# Tuning a nanobody against the flagellar chaperone FliS

The target is the flagellar export chaperone FliS from Domibacillus: MNRKQAREMYVQNAIATASPVEMASLLLQESIKCMKKAKVSMEGSNRFEQNLHLKRAQQCIMEIVPFLNEKTKEGQSVSIVYRRINAMLVEANVKSDLVLIDEAERMVSSLYQAWQDSRKPQ

The starting binder is a nanobody (VHH) of 122 residues: QVQLVESGGGLVQAGGSLRLSCAASGRTSSINIMGWFRQAPGKERDIVAAIFVRIGLAYYADSVKGRFTISRDNAKNTVYLQMNSLKPEDTAVYYCNAKVPKPGSTSLADSWGQGTQVTVSS

Computed backbone of the complex, before any changes:
Amino acid sequence: MNRKQAREMYVQNAIATASPVEMASLLLQESIKCMKKAKVSMEGSNRFEQNLHLKRAQQCIMEIVPFLNEKTKEGQSVSIVYRRINAMLVEANVKSDLVLIDEAERMVSSLYQAWQDSRKPQ
Amino acid sequence: QVQLVESGGGLVQAGGSLRLSCAASGRTSSINIMGWFRQAPGKERDIVAAIFVRIGLAYYADSVKGRFTISRDNAKNTVYLQMNSLKPEDTAVYYCNAKVPKPGSTSLADSWGQGTQVTVSS
């Protein structure tokens, strides 16, 4: 793809609407930030901040689900992964489990990269 | 199903500030994202900022980061754009936008306001 074709694709995407990819990427990045803050809070035994950050991470994860096409096998499979991550964050919060947060963060990072990879080269 | 009314535009000198307001009415509980777009003469309509109304997460175009702030007042169903350090290149018609997820789809439905003129003179 040449630079002219890439520029035209990018401009059209930026103008038409915020795409599901851009919105999902924003939500996943925010969730990762919140998980990192939750780990710091957990290490400092700050249960109030731990809960605040993990609930926000969960909210970001669950806001992605409406963007998925659950009529397809791929959409159903991905929806299950997001719901599993949400459940992992609930459990990590209840148990103050740093290892479970680390695993959830790795899964979210993989999903973020998958969303970025689904964008065609400009 | 959703009506949007902008206000707060006007003429301001470079370096000045303006605050835009967008009041939503109708089926406002279905709104997922609200935001601001702008269109200068002879140019395409570009995203400026958007906010996930339920969680308060905001997106900003690179050209306005650090200068503009989007916020919401859920009690009034109103979104604000605080525009600081205005430059002549910010001159445009600013449109309020609301997005509602379509069931079973990755598509979003758009509602638009009528637009408000912002003019920044040197």
């Amino acid at each position: 793809m040449n630079r002219k074709q890439a520029r035209e694709m990018y401009v059209q995407n930026a103008i038409a609407t915020a795409s599901p990819v851009e919105m999902a990427s924003l939500l996943l990045q925010e969730s990762i930030k919140c998980m990192k803050k939750a780990k710091v809070s957990m290490e400092g035994s700050n249960r109030f901040e731990q809960n605040l950050h993990l609930k926000r991470a969960q909210q970001c994860i669950m806001e992605i689900v409406p963007f998925l096409n659950e009529k397809t096998k791929e959409g159903q499979s991905v929806s299950i992964v997001y719901r599993r991550i949400n459940a992992m964050l609930v459990e990590a919060n209840v148990k103050s489990d740093l290892v479970l947060i680390d695993e959830a963060e790795r899964m979210v990072s993989s999903l973020y990269q998958a969303w970025q990879d689904s964008r065609k080269p400009q | 199903q959703v009506q949007l009314v902008e206000s707060g535009g006007g003429l301001v000198q470079a370096g000045g500030s303006l605050r835009l307001s967008c009041a939503a009415s109708g089926r406002t509980s279905s709104i997922n994202i609200m935001g601001w777009f702008r269109q200068a003469p002879g140019k395409e309509r570009d995203i400026v900022a958007a906010i996930f109304v339920r969680i308060g997460l905001a997106y900003y175009a690179d050209s306005v980061k650090g200068r503009f702030t989007i916020s919401r007042d859920n009690a009034k169903n109103t979104v604000y754009l605080q525009m600081n350090s205005l430059k002549p290149e910010d001159t445009a018609v600013y449109y309020c936008n609301a997005k509602v997820p379509k069931p079973g789809s990755t598509s979003l439905a758009d509602s638009w306001g009528q637009g408000t003129q912002v003019t920044v003179s040197s």

Residues are numbered sequentially along each chain, without an antibody numbering scheme. The structures and effects described here are computed predictions that no experiment has verified.

The site is mostly helical, with hydrophobic side chains next to charged ones. Initially, the nanobody's CDR1 meets target Met23 and Glu63, while CDR3 touches target Phe67. CDR2 lies against target Met23, Leu26, Leu27, Glu30, Arg56, Gln59 and Cys60.

All substitutions are in the nanobody. Each variant is built from the best design so far and compared with it, and its substitutions carry forward only where stated.

## 1. Tyrosines at positions 32 and 101

Combining p.Asn32Tyr in CDR1 with p.Pro101Tyr in CDR3 leaves predicted affinity about the same. Asn32 hydrogen-bonds to target Glu63, whereas Tyr32 bonds to that residue's backbone and packs against it, Met23 and Phe67. Pro101 has no steady contact, but Tyr101 bonds to the target's Pro66 backbone and touches Pro66 and Phe67. Binder Phe52 loses target Leu26. Extra contacts evidently need not add up to a gain.

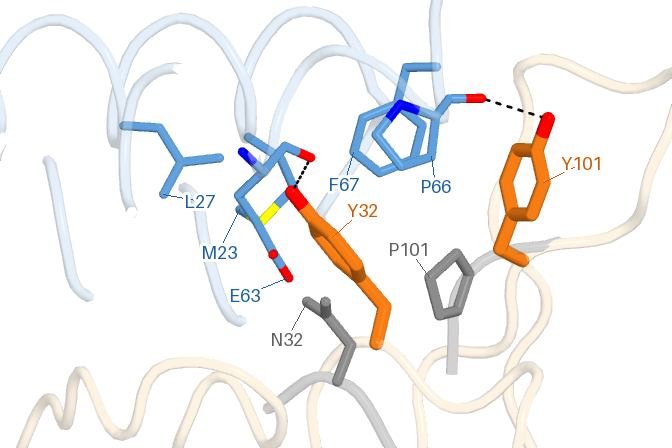
Substitutions p.Asn32Tyr and p.Pro101Tyr, with old side chains gray, new ones orange, and target residues including Met23, Glu63, Pro66 and Phe67 blue. Dashes in these pictures mark polar contacts in a single prediction; the discussion ignores those that don't recur across predictions.

## 2. Arginine at position 55

With p.Ile55Arg in CDR2, predicted binding is weaker. Ile55 packs against target Gln59 and Cys60, and its backbone hydrogen-bonds to target Arg56. The variant cannot be placed confidently, so any explanation is tentative, but a positive charge may be unwelcome near the target's Lys55 and Arg56.

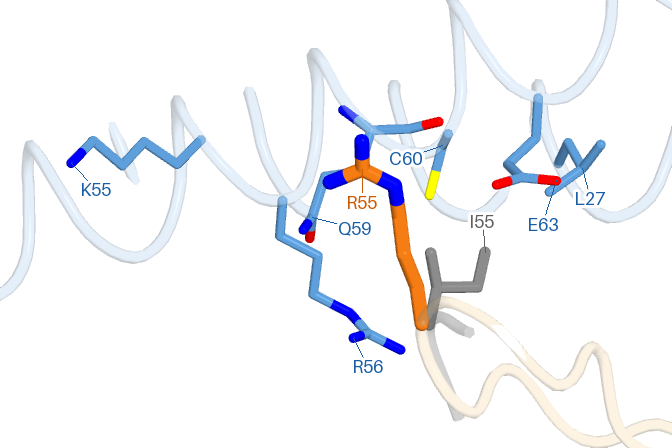
The p.Ile55Arg variant laid onto the earlier pose, with target Lys55, Arg56, Gln59 and Cys60.

## 3. Aspartate at position 57

The CDR2 substitution p.Leu57Asp is computed to be unfavorable. Leu57 rests against target Leu26 and Glu30, while the variant has no reliable pose. Aspartate plausibly sacrifices nonpolar packing and brings a negative charge too near that glutamate.

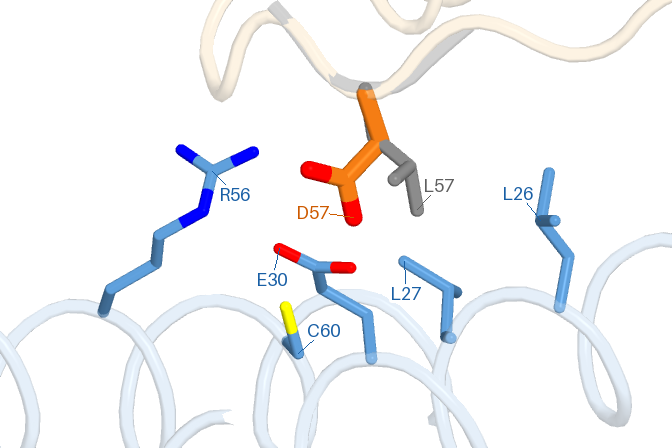
The p.Leu57Asp variant laid onto the earlier pose, with target Leu26, Leu27 and Glu30.

## 4. Glutamine at position 101

Predicted affinity is much higher with p.Pro101Gln, which is kept. Unlike proline, Gln101 hydrogen-bonds to the backbone of target Pro66. Binder Thr106 also gains contact with target Asn69, although Phe52 loses target Leu26. The bond probably helps anchor CDR3. Tyr101 also bonds there without a net gain, so glutamine's slimmer shape may matter, but the accompanying Tyr32 clouds that comparison.

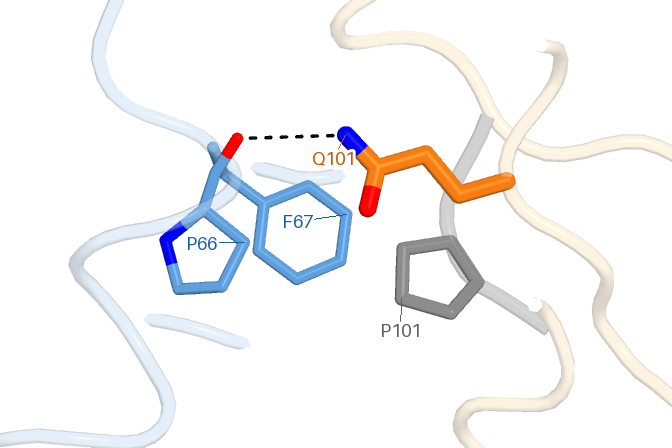
Substitution p.Pro101Gln beside target Pro66 and Phe67.

## 5. Phenylalanine at 57 and threonine at 107

Together, p.Leu57Phe and the CDR3 substitution p.Ser107Thr are strongly disfavored by the calculation. Phe57 lies against target Glu30 as leucine does, and either residue at 107 only grazes target Pro20. Binder Ile55 gains contact with target Glu63, and Lys99 bonds to the target's Ile15 backbone. These contacts do not explain the loss, and neither substitution can be blamed alone.

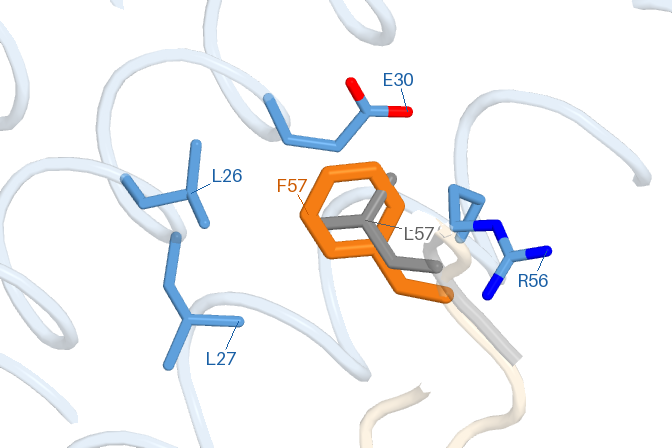
Substitution p.Leu57Phe with target Leu26, Leu27, Glu30 and Arg56.

## 6. Methionine at position 57

For p.Leu57Met, predicted affinity is lower. The longer side chain keeps target Glu30 and also reaches Arg56. However, binder Ile55 loses target Cys60, and Leu108 trades target Phe67 for Met23. The added reach may come at the expense of fit elsewhere.

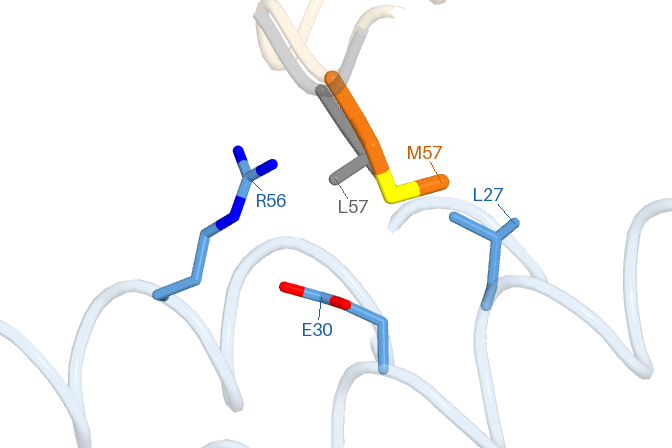
Substitution p.Leu57Met with target Leu27, Glu30 and Arg56.

## 7. Threonine at 105 and isoleucine at 108

The CDR3 pair p.Ser105Thr and p.Leu108Ile is computed to be favorable, and both carry forward. Position 105 has no lasting target contact before or after. Leu108 touches target Ala18 and Phe67, whereas Ile108 sits against Pro20 and Met23, a suitably nonpolar surface.

Elsewhere, binder Ile55 gains target Glu63, the Gly104 backbone bonds to target Lys71, and Thr106 loses target Phe67. The loop may be better seated, though the two contributions cannot be separated.

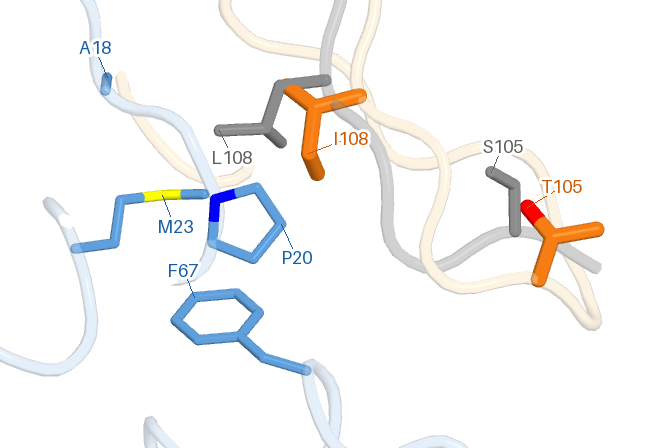
Substitutions p.Leu108Ile and p.Ser105Thr with target Ala18, Pro20, Met23 and Phe67.

## 8. Arginine at position 102

The calculation is essentially indifferent to p.Lys102Arg in CDR3. Neither side chain engages the target consistently, and the charge is conserved, so there is presumably little to gain or lose.

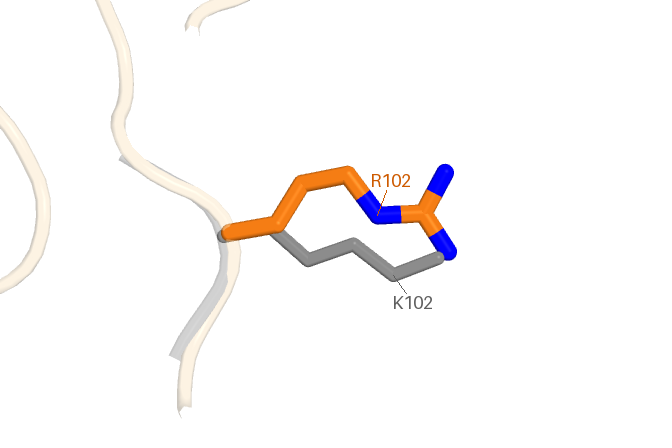
Substitution p.Lys102Arg, with no target residue close enough to be drawn.

## 9. Leucine at position 33

Predicted binding is stronger with p.Ile33Leu in CDR1, and it is retained. Ile33 packs against target Met23, yet Leu33 only brushes Ile15, Ala18 and Met23. Meanwhile, binder Lys99 gains a hydrogen bond to the target's Thr17 backbone. The benefit may be indirect, with leucine's different branching letting neighboring residues settle.

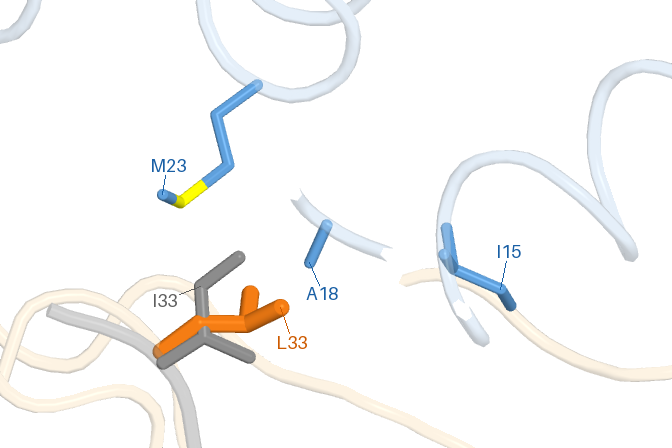
Substitution p.Ile33Leu with target Ile15, Ala18 and Met23.

## 10. Asparagine at position 59

The CDR2 substitution p.Tyr59Asn makes predicted binding much weaker. Tyr59 covers target Val11, Ile15 and Leu26 and hydrogen-bonds to the Leu26 backbone. Asn59 retains Val11 and Ile15 but loses Leu26, which binder Phe52 now touches. Tyrosine seems to suit this spot because its ring spans a hydrophobic patch and holds a polar tip at the far end.

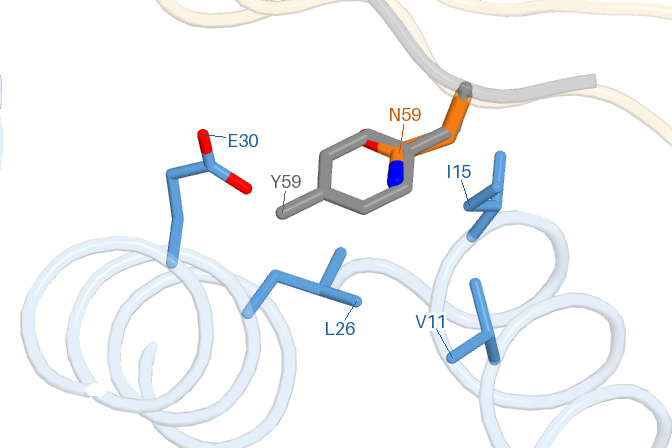
Substitution p.Tyr59Asn with target Val11, Ile15 and Leu26.

## 11. Asparagine at position 33

The calculation strongly disfavors p.Leu33Asn. Asn33 presses against target Met23, replacing leucine's light contacts, and the nanobody shifts. Binder Ala50 gains target Met23, Phe52 gains Phe67, and Asn32 trades Met23 for a bond to Glu63. Framework residues Phe37 and Ile47 lose target Ala16 and Gln12, respectively. A polar amide probably fits poorly in these nonpolar surroundings.

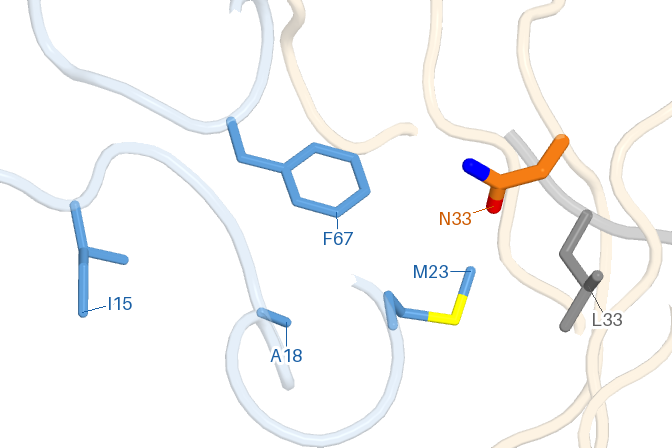
Substitution p.Leu33Asn with target Ile15, Ala18, Met23 and Phe67.

## 12. Aspartate at 99 and leucine at 101

When p.Lys99Asp joins p.Gln101Leu in CDR3, predicted affinity is far lower. Lys99 bonds to the target's Thr17 backbone and touches Ala18, while Asp99 lies against hydrophobic Ile15 and Phe67. Leu101 has no steady contact, so the bond to target Pro66 also disappears. The pose moves, pulling binder Ile47 off target Gln12 and Ile15. Losing both backbone bonds is a plausible cause, though each substitution's share is unknown.

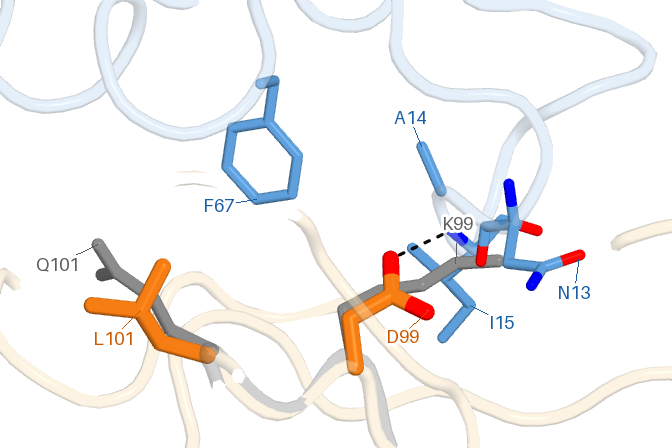
Substitutions p.Lys99Asp and p.Gln101Leu with target Asn13, Ala14, Ile15 and Phe67, the old binder laid onto the new pose.

## 13. Proline at position 99

On its own, p.Lys99Pro is computed to be unfavorable. Proline cannot donate a hydrogen bond, and it touches target Asn13 and Phe67 instead of Thr17 and Ala18. The pose shifts again, and binder Asn32 loses target Met23 and Phe67. Both replacements at 99 suggest that lysine helps hold the nanobody in position.

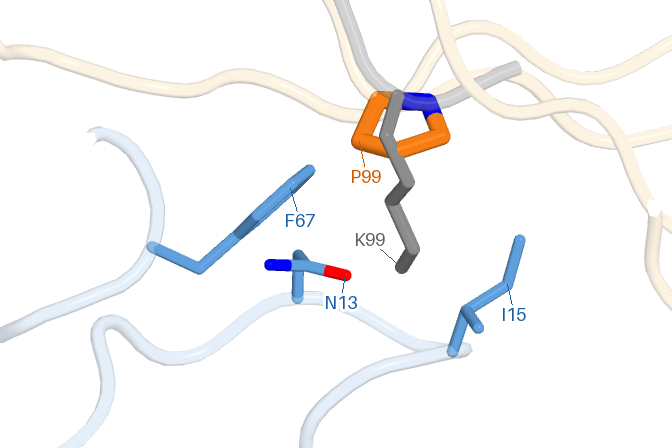
Substitution p.Lys99Pro with target Asn13, Ile15 and Phe67, the old binder laid onto the new pose.

## 14. Histidine at position 32

Predicted binding is roughly unchanged by p.Asn32His. In the best design so far, Asn32 touches target Met23 and Phe67, whereas His32 touches Pro66 and Phe67. This looks like an even exchange at a tolerant position.

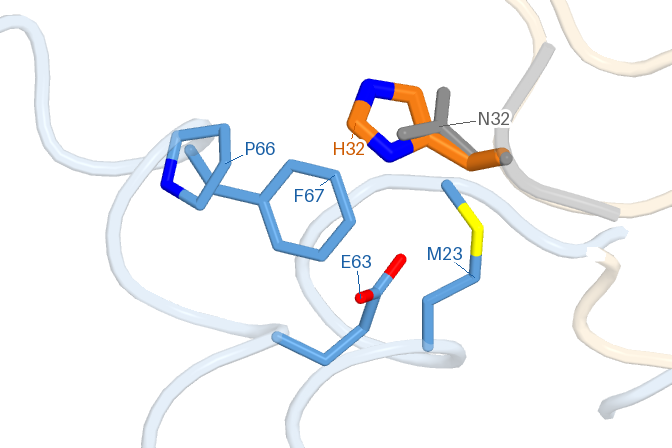
Substitution p.Asn32His with target Met23, Glu63, Pro66 and Phe67.

## 15. Proline at position 52

With p.Phe52Pro in CDR2, predicted affinity is much lower. The Phe52 ring lies on target Met23 and Leu27, and no dependable pose emerges without it. Proline removes much of that hydrophobic surface and may also distort the loop.

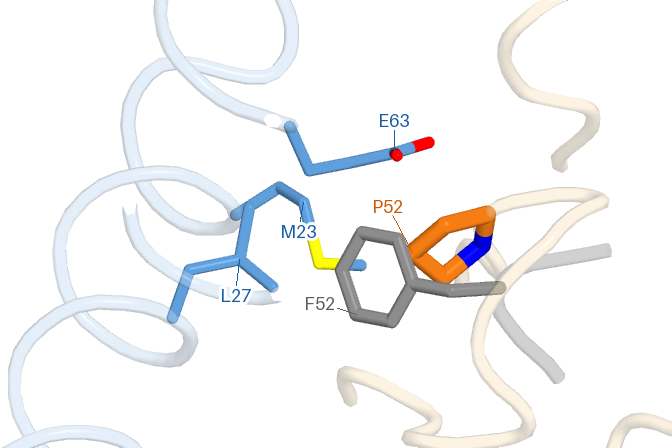
Substitution p.Phe52Pro with target Met23, Leu27 and Glu63.

## 16. Isoleucine at 33 and arginine at 52

Pairing the reversion p.Leu33Ile with p.Phe52Arg is computed to be highly unfavorable. The variant's placement is too uncertain to assign contacts. It undoes an earlier predicted gain and replaces the ring on target Met23 and Leu27 with a charged group. Earlier designs tolerate Ile33, which casts suspicion on Arg52, but arginine is not tested alone.

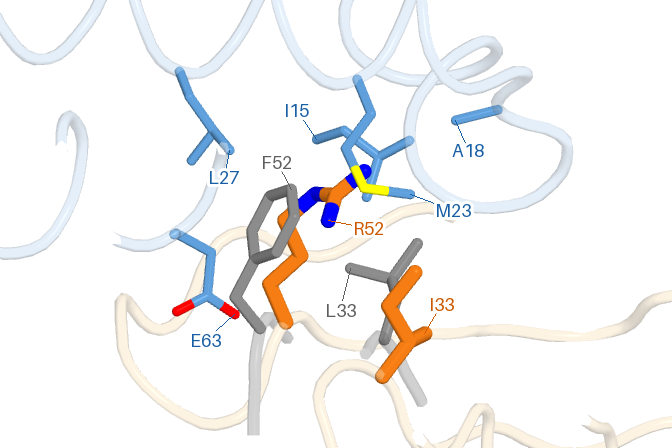
Substitutions p.Phe52Arg and p.Leu33Ile with target Ile15, Ala18, Met23, Leu27 and Glu63.

## 17. Phenylalanine at 101 and leucine at 104

Predicted binding is far weaker with p.Gln101Phe and p.Gly104Leu in CDR3. Phe101 packs against target Pro20 and Phe67 but gives up glutamine's bond to Pro66. The faint contact at 104 moves from target Lys71 to Asn69, and binder Phe37 and Ile47 lose target Ala16 and Gln12. The missing bond, the loss of glycine's flexibility, or both could be responsible.

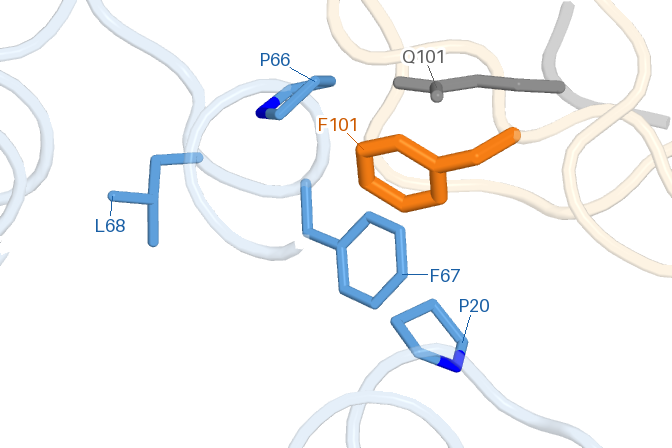
Substitution p.Gln101Phe with target Pro20, Pro66, Phe67 and Leu68.

## 18. Threonine at position 57

The substitution p.Leu57Thr is disfavored by the calculation. Threonine keeps leucine's contact with target Glu30, while binder Phe52 gains target Leu26 and Asn32 loses target Met23. These small changes offer no clear cause. Since every variant at 57 fares worse, leucine's particular size and shape may matter.

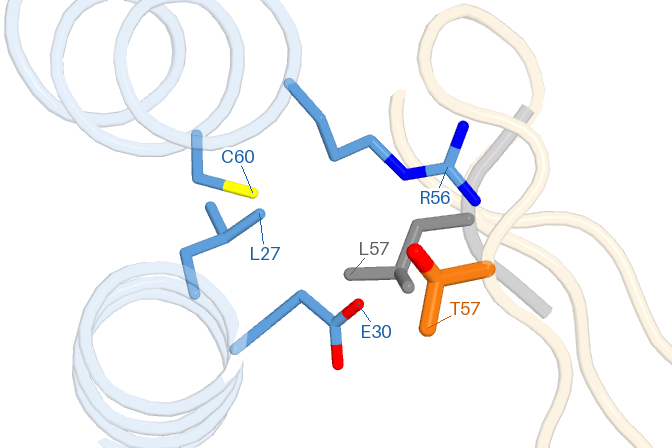
Substitution p.Leu57Thr with target Leu27, Glu30, Arg56 and Cys60.

## The resulting design

The best design overall is variant 9, carrying p.Ile33Leu, p.Pro101Gln, p.Ser105Thr and p.Leu108Ile. Its interface is modelled with confidence, and its predicted affinity is much higher than that of the starting nanobody.

Its sequence is: QVQLVESGGGLVQAGGSLRLSCAASGRTSSINLMGWFRQAPGKERDIVAAIFVRIGLAYYADSVKGRFTISRDNAKNTVYLQMNSLKPEDTAVYYCNAKVQKPGTTSIADSWGQGTQVTVSS

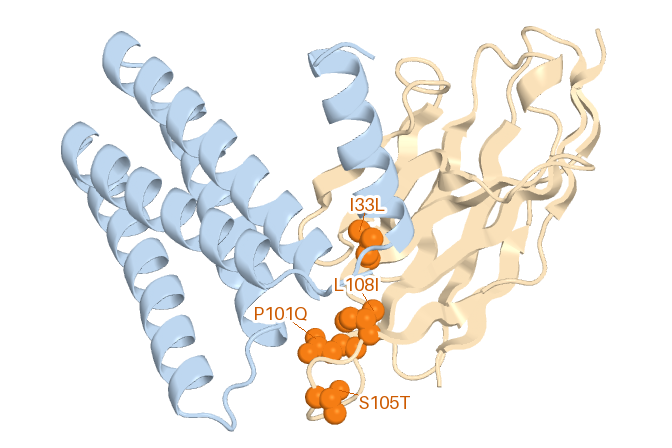
The whole final complex, with the target pale blue, the binder pale orange, and side chains that differ from the start as orange spheres.

## What FliS wants from a binder

The predictions favor hydrophobic cover for the target's helices. Binder Phe52 supplies a ring for target Met23 and Leu27, and Tyr59 spans target Val11, Ile15 and Leu26 while bonding to the backbone. Aliphatic side chains are preferred at binder positions 33, 55 and 57, particularly leucine at 33 and 57. Ile108, introduced alongside Thr105, covers target Pro20 and Met23.

The predictions also favor side chains that can donate hydrogen bonds to the target's backbone: Lys99 to Thr17 and Gln101 to Pro66. Binder Phe37 and Ile47 add framework packing around target Gln12 to Ala16, and binder Arg54 forms a salt bridge with target Glu63, although none of these is varied directly.

Positions 32 and 102 appear tolerant of the replacements tried. The calculations argue against charge at 52, 55 or 57, asparagine at 33 or 59, proline at 52 or 99, and giving up the backbone bonds in CDR3 for extra packing.